# A minibinder against Enterococcus replication initiator protein A

The target was replication initiator protein A from Enterococcus.

Target sequence: MLKNKFKATDVLAQATFHMPKLLFIKSSKYYSMSAQAKYAYSLLNEYLEEALIEKRIDEKKQVYISYTNQELAILLNVSEEEIEEIKNELEDYDLLTIEFGRIYLKELIATIEDVHSYQYQNSFLIHGQDEV

Starting binder sequence: SEEYGRDLLRQFLRYIKKNPEKAGLSPEAIADLYIRDAADRTGMKLSDAEFDAIYNILMRFIEANGDQVEAVKRAAQ

Co-folded model of the target and the binder:
């Protein structure tokens, strides 16, 4: 059977994973990250909720996750070699550190220029060829 | 274990890059400082035995990767 186009009511009901918009704003320091690193960061960010529910919190109240390279490779659908590359890239962007087997994901940092760039970029996407 | 030691080495090398004033210290001294700093940043209270176990793992990886360690130290100075 042919698949139907999305109806308006179906768009909001989709089950999705969240990708932070800041990774795709051209002014941000994260814009140049590889697609694979953006993908990995976004999925790991979604796993922070599970980590919190399982009370993986250090004495400084910082949430951590504990996945081996083998587990990460399964979760992210990549090779273990690619996991090493991802770890290195995320550490280079100051989005991840690994301390004593614990993976600490770090927050994205937005500048005021990123906020302005987002408004311009978002306006273009909403209104097509409108310029700010 | 192998992954754990590789992660320790990676963080050790990054510690040198972030702390170039320490790059002239011996690898042993830098490893000690890194482990203490990491424990402090996470709030982890390491017993003497736990510290020694981590230090020995890290030092095995440092010694196995001596050329890389010296290159990173040199580049930081």
């Amino acid at each position: 059977m042919l698949k139907n186009k999305f109806k308006a009511t179906d768009v909001l009901a989709q089950a999705t994973f969240h990708m932070p918009k800041l990774l795709f704003i051209k002014s941000s320091k994260y814009y140049s990250m590889s697609a694979q690193a953006k993908y990995a960061y976004s999925l790991l960010n979604e796993y922070l909720e599970e980590a919190l529910i399982e009370k993986r919190i250090d004495e400084k109240k910082q949430v951590y996750i504990s996945y081996t390279n083998q587990e990460l490779a399964i979760l992210l659908n990549v090779s273990e070699e690619e996991i090493e590359e991802i770890k290195n890239e995320l550490e280079d962007y100051d989005l991840l550190t690994i301390e004593f087997g614990r993976i600490y994901l770090k927050e994205l940092i937005a500048t005021i220029e990123d906020v302005h760039s987002y408004q311009y970029q978002n306006s273009f996407l909403i209104h097509g060829q409108d310029e700010v | 274990s192998e992954e754990y030691g590789r992660d320790l080495l990676r963080q050790f090398l990054r510690y040198i890059k972030k702390n170039p004033e320490k790059a002239g210290l011996s690898p042993e001294a830098i490893a000690d400082l890194y482990i203490r700093d990491a424990a402090d940043r996470t709030g982890m209270k390491l017993s003497d035995a736990e510290f020694d176990a981590i230090y020995n793992i890290l030092m095995r990886f440092i010694e196995a990767n001596g050329d890389q360690v010296e290159a990173v130290k040199r580049a930081a100075q």

Every structure and binding effect described here was computed rather than measured.

## Helix 2 and the charged residues of helix 1

The first design combined the binder replacements p.Tyr34Arg and p.Gly43Tyr and was predicted to bind much worse than the starting sequence, which remained the incumbent. Tyr34, in helix 2, had grazed target Ile98 and Glu99, while Gly43, in the following loop, had lain at the edge of target Glu59 and Lys60. The variant could not be placed reliably on the target. Losing glycine's flexibility may have strained the loop, but either replacement could have been responsible.

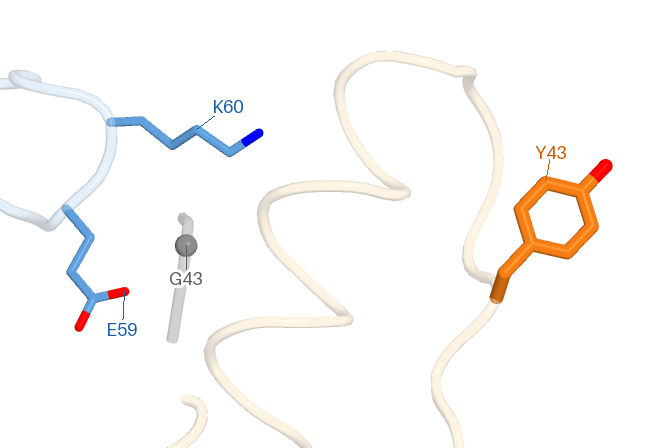
The p.Gly43Tyr replacement near target Glu59 and Lys60, with the variant overlaid on the earlier pose, the old side chain gray, the new one orange and target residues blue. In every panel, a dashed line is a polar contact in that particular model; some don't hold up in repeat predictions, and the text doesn't count them.

With p.Glu3Gln and p.Arg41Asp, predicted binding was essentially unchanged, and the incumbent stayed. In helix 1, Gln3 still lay against target Asn69 but lost glutamate's hydrogen bond to that backbone and its salt bridge to target Lys87. In helix 2, Asp41 kept a backbone hydrogen bond to target Gln62, while a salt bridge to target Glu99 gave way to neighboring negative charges. Both bridges appeared dispensable, although new contacts from binder Arg10 and Asp40 may have compensated.

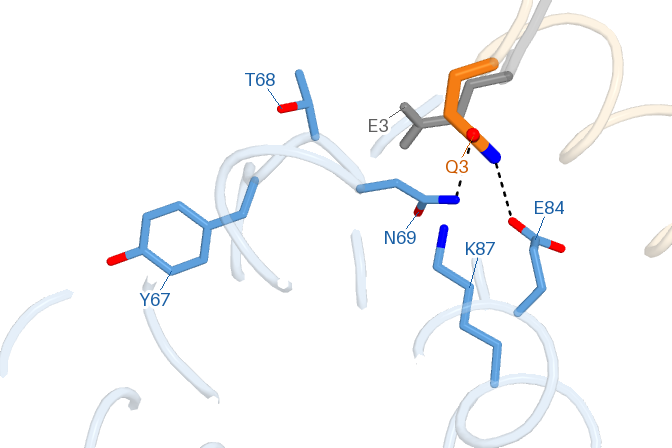
The p.Glu3Gln replacement with target Tyr67, Thr68, Asn69, Glu84 and Lys87.

On its own, p.Ala38Tyr gave a design predicted to bind far worse. Ala38, in helix 2, had rested its methyl group against target Phe100, and with tyrosine there no dependable binding arrangement emerged. The space beside the target's ring was probably too tight for a second one.

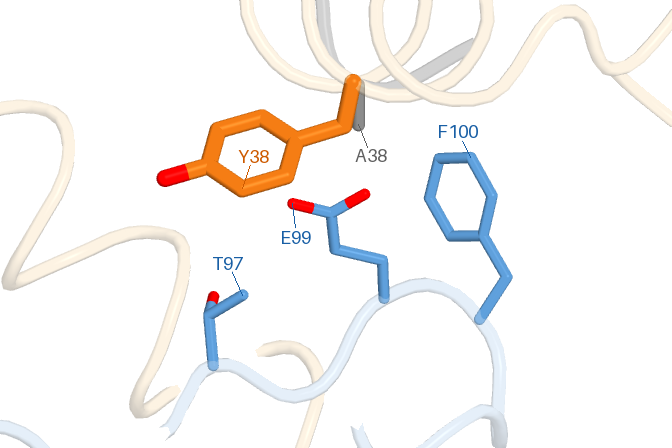
The p.Ala38Tyr replacement with target Thr97, Glu99 and Phe100.

The pair p.Arg14Asn and p.Arg41Lys left predicted binding about level and was not adopted. Arg14, in helix 1, had formed salt bridges with target Glu91 and Asp92 and a hydrogen bond to the backbone of target Asn88; the shorter Asn14 offered only a hydrogen bond to Glu91. Lys41 retained the backbone bond to target Gln62 without bridging to target Glu99, again suggesting that this bridge contributed little.

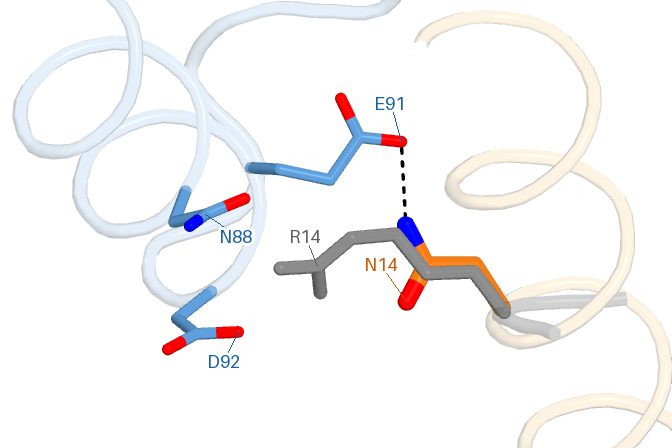
The p.Arg14Asn replacement with target Asn88, Glu91 and Asp92.

A design carrying p.Glu3Arg and p.Arg6Tyr was predicted to bind worse. These helix 1 positions had paired with opposite charges on the target, Glu3 with Lys87 and Arg6 with Glu84. The variant's placement was uncertain. Arg3 might have repelled target Lys87, and Tyr6 could not form a salt bridge, but their effects were not separated.

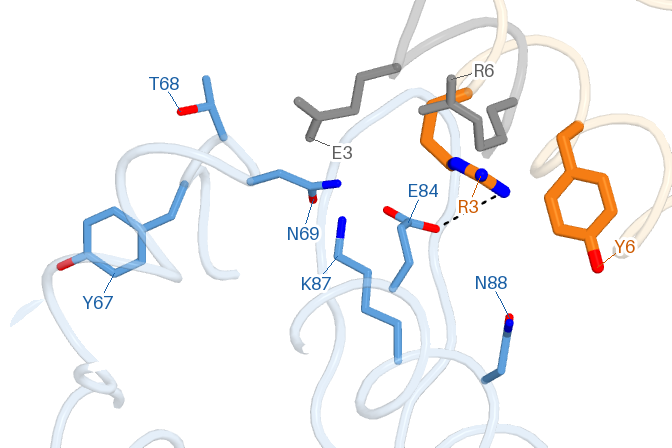
The p.Glu3Arg and p.Arg6Tyr replacements with target Asn69, Glu84, Lys87 and their neighbors.

Combining p.Arg10Asp with p.Ile54Phe also produced a design expected to bind worse. Arg10, in helix 1, had bridged target Glu84 and Glu91, and Ile54, in helix 3, had touched target Phe100. No trustworthy complex was obtained. An aspartate between acidic residues and a bulkier group beside the ring were both plausible liabilities.

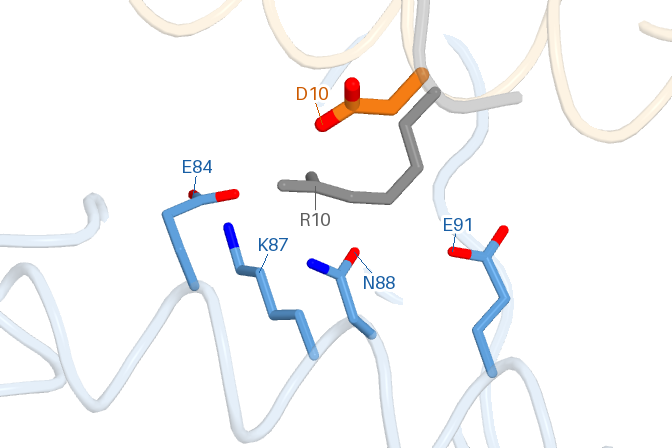
The p.Arg10Asp replacement with target Glu84, Lys87, Asn88 and Glu91.

The replacement p.Lys18Arg made no appreciable difference to predicted binding. Lys18, in helix 1, had sat near the similarly charged target Lys106, whereas Arg18 made no lasting contact. Relieving that proximity apparently offered little, and the incumbent kept its lysine.

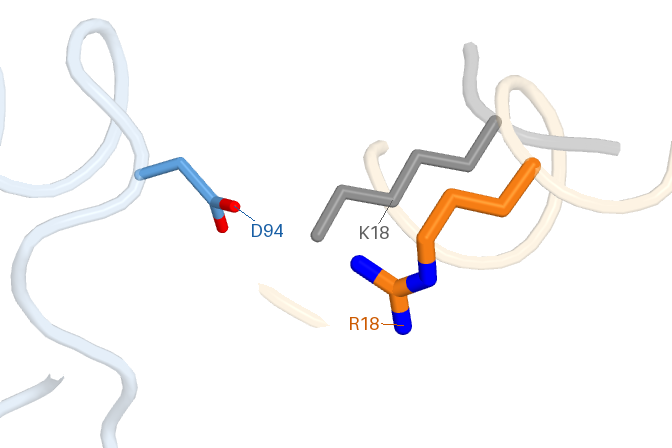
The p.Lys18Arg replacement with target Asp94.

## The middle of helix 1 and the surroundings of target Phe100

With p.Gln11Lys, the binder was predicted to bind worse. Gln11, in helix 1, had hydrogen-bonded to target Glu91 and Thr97 while lying against target Ile98. The lysine variant had no well-defined position on the target. Despite the nearby glutamate, a charged group may have been costly to shield from water against this strand.

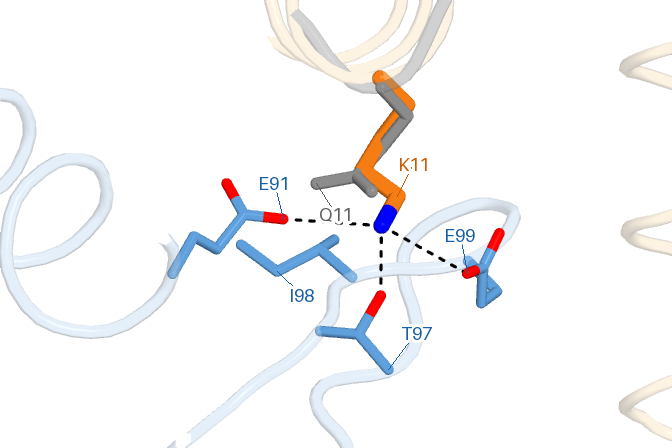
The p.Gln11Lys replacement with target Glu91, Thr97, Ile98 and Glu99.

The design joining p.Ala38Phe and p.Ile54Val was predicted to bind substantially worse. Both original residues had contacted target Phe100, and the variant could not be modelled convincingly in complex. Shortening residue 54 evidently did not make up for a ring at 38, which fitted the crowding inferred for tyrosine, although valine may have carried its own cost.

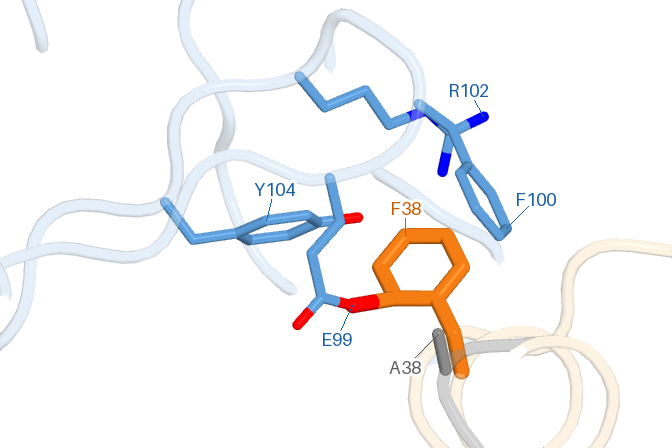
The p.Ala38Phe replacement with target Glu99, Phe100, Arg102 and Tyr104.

Predicted binding held steady after p.Arg6Lys, which was not retained. Lys6 preserved the positive charge on helix 1 but did not maintain arginine's salt bridge to target Glu84. That particular pairing therefore seemed unnecessary in this incumbent.

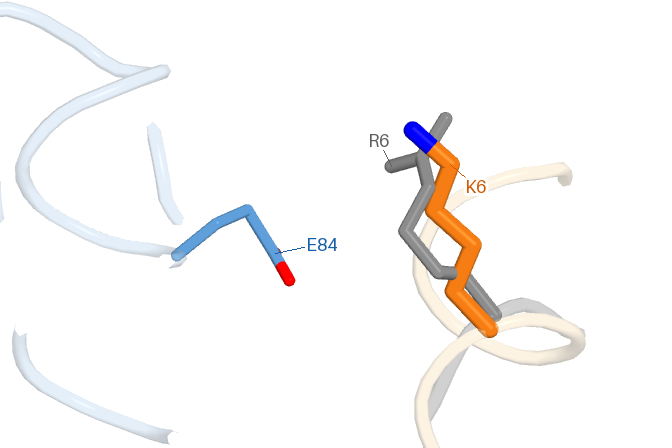
The p.Arg6Lys replacement with target Glu84.

Together, p.Asp7Glu and p.Ala38Asn yielded a design predicted to bind worse. Asp7, in helix 1, had bridged target Lys87 and touched target Ile98, close to the like charge of target Glu84. The new contacts could not be established. Asparagine would have brought a larger, polar group against target Phe100, but the longer acid at 7 could also have contributed.

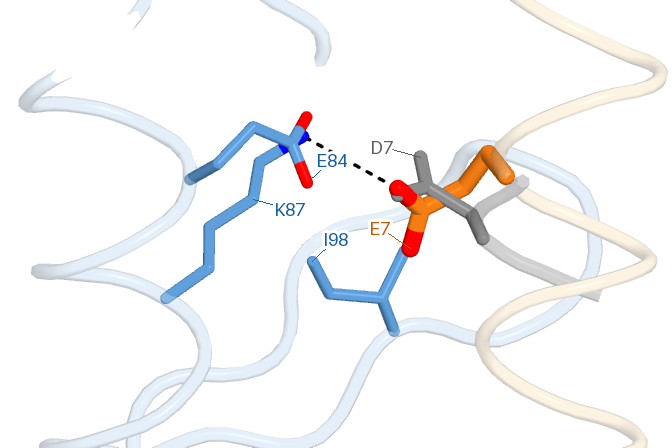
The p.Asp7Glu replacement with target Glu84, Lys87 and Ile98.

The design bearing p.Gln11Met was predicted to bind far better and became the incumbent. Methionine gave up glutamine's hydrogen bonds and instead nestled against target Glu91, Thr97 and Ile98, while binder Arg10 gained contact with target Lys87. Considered alongside lysine, this suggested that the site suited a flexible, nonpolar side chain, able to cover the strand without burying a polar tip.

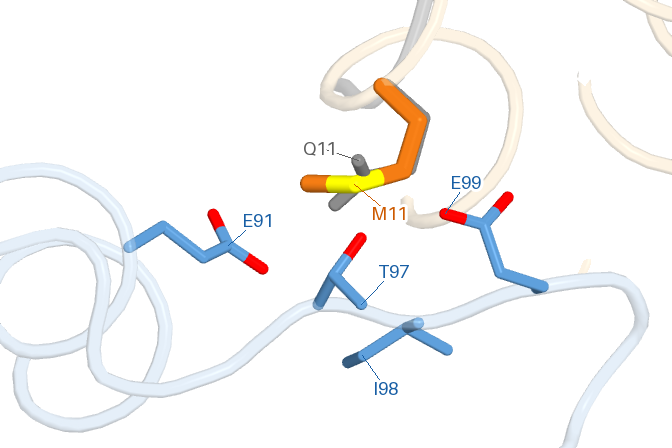
The p.Gln11Met replacement with target Glu91, Thr97, Ile98 and Glu99.

## The loop after helix 2 and the flanking helices

Adding p.Met44Lys and p.Glu63Arg gave a design predicted to bind much better than the Met11 incumbent, and both were carried forward. In the loop, Met44 had touched target Phe100 and Arg102; Lys44 kept the ring contact but brought a positive charge near Arg102. Residue 63, in helix 3, had no persistent target contact in either form. Along helix 1, Arg6 settled against target Glu84, Arg10 exchanged its bridge to target Glu91 for a hydrogen bond to target Asn88, and Arg14 left Asn88 and bridged to target Asp94. The local contacts did not explain the gain. A more positive binder may have suited this acidic surface, but neither replacement was tested alone.

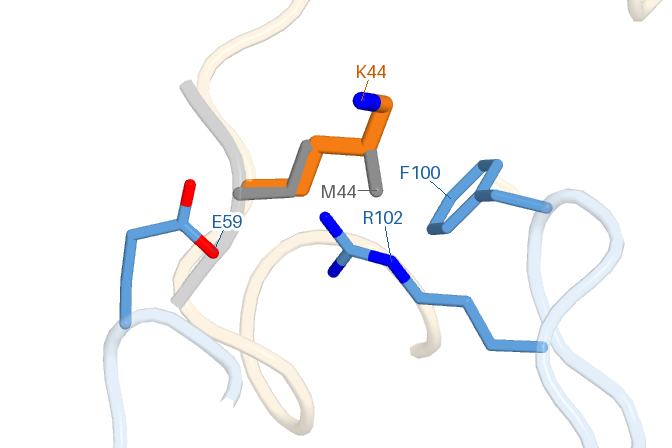
The p.Met44Lys replacement with target Glu59, Phe100 and Arg102.

When p.Leu9Phe and p.Lys44Pro were introduced, the binder was predicted to bind worse than the new incumbent. Residue 9, in helix 1, stayed clear of the target. Pro44 still touched target Phe100 and removed the like charge beside target Arg102, yet several of the newly acquired helix 1 contacts reverted. A stiffer loop, the lost positive charge or altered packing within the binder might each have been the cause.

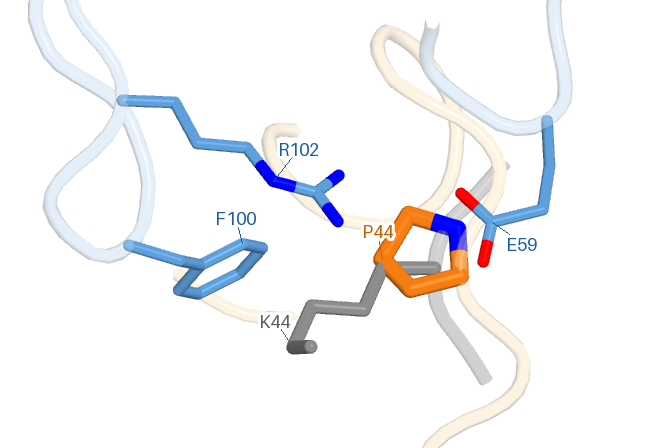
The p.Lys44Pro replacement with target Glu59, Phe100 and Arg102.

The helix 2 replacements p.Ile35Glu and p.Ala38Lys resulted in a design expected to bind far worse. In the incumbent, Ile35 had only brushed target Phe100, while Ala38 lay against it. No credible complex was found for the variant. Charges around a nonpolar ring were probably unfavorable, and lysine again enlarged position 38.

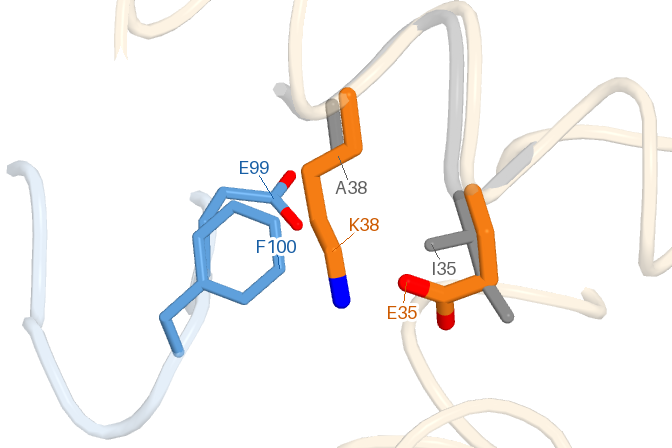
The p.Ala38Lys and p.Ile35Glu replacements near target Glu99 and Phe100, with the variant overlaid on the earlier pose.

A design with p.Asp7Glu and p.Leu46Pro was predicted to bind markedly worse. Glu7 preserved the salt bridge to target Lys87 and the contact with target Ile98, and was no longer close to target Glu84. In the loop, Pro46 lost leucine's contact with target Phe100, and binder Arg6 also parted from target Glu84. Uncovering the ring was a plausible cause, although Glu7, never tested alone, could not be excluded.

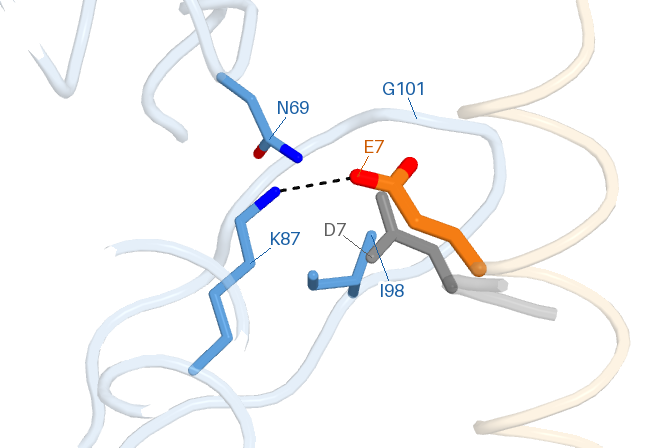
The p.Asp7Glu replacement with target Asn69, Lys87, Ile98 and Gly101.

After p.Arg6Glu, the binder was predicted to bind far worse. Arg6 had lain against target Glu84 and formed a salt bridge with it; Glu6 presented it with another negative charge. Binder Arg10 and Arg14 also lost their links to target Asn88 and Asp94, respectively. Since lysine had been tolerated earlier without a stable bridge, repulsion probably mattered more than the missing pair.

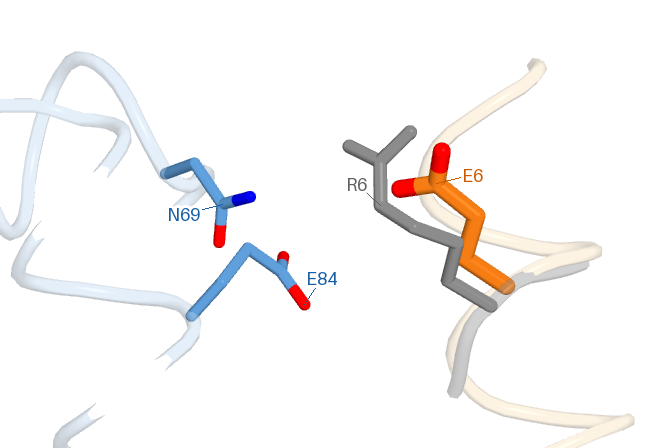
The p.Arg6Glu replacement with target Asn69 and Glu84.

## What the target asks of a binder

The best design overall carried p.Gln11Met, p.Met44Lys and p.Glu63Arg. It had a confidently modelled interface and was predicted to bind far better than the starting sequence.

Final binder sequence: SEEYGRDLLRMFLRYIKKNPEKAGLSPEAIADLYIRDAADRTGKKLSDAEFDAIYNILMRFIRANGDQVEAVKRAAQ

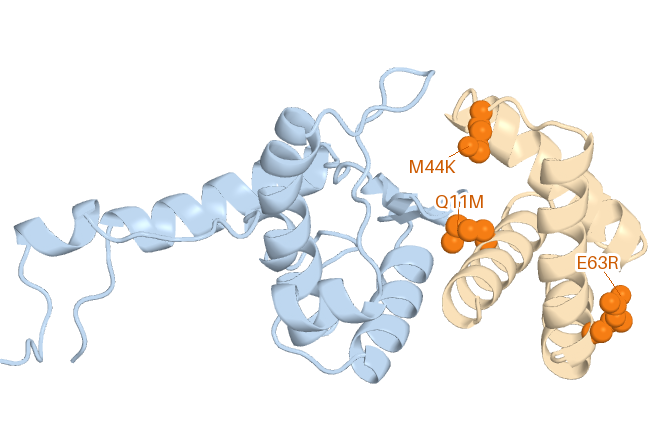
The whole final complex, with the target pale blue, the binder pale orange and the side chains that differ from the start shown as orange spheres.

The predictions favored a close, largely nonpolar enclosure of target Phe100, formed by binder Tyr4, Ala38, Leu46, Ile54 and the hydrocarbon stem of Lys44. Position 38 appeared to need a small residue, as every design that enlarged it fared worse. At binder position 11, methionine against target Glu91 and the Thr97–Glu99 strand gave the only gain traceable to a single replacement.

Around this core, the predictions favored positive residues at binder positions 6 and 10, facing target Glu84 and Glu91, with Asp7 paired to target Lys87. Binder positions 14, 18 and 41 were more forgiving, and position 3 accepted glutamine. Lys44 and Arg63 were supported only as a pair. The clearest things to avoid were bulk at 38, lysine at 11 and an acid at 6. Paired replacements also argued, less directly, against an acid at 10, charges at 35 and 38 beside the target's ring, and proline at 44 or 46.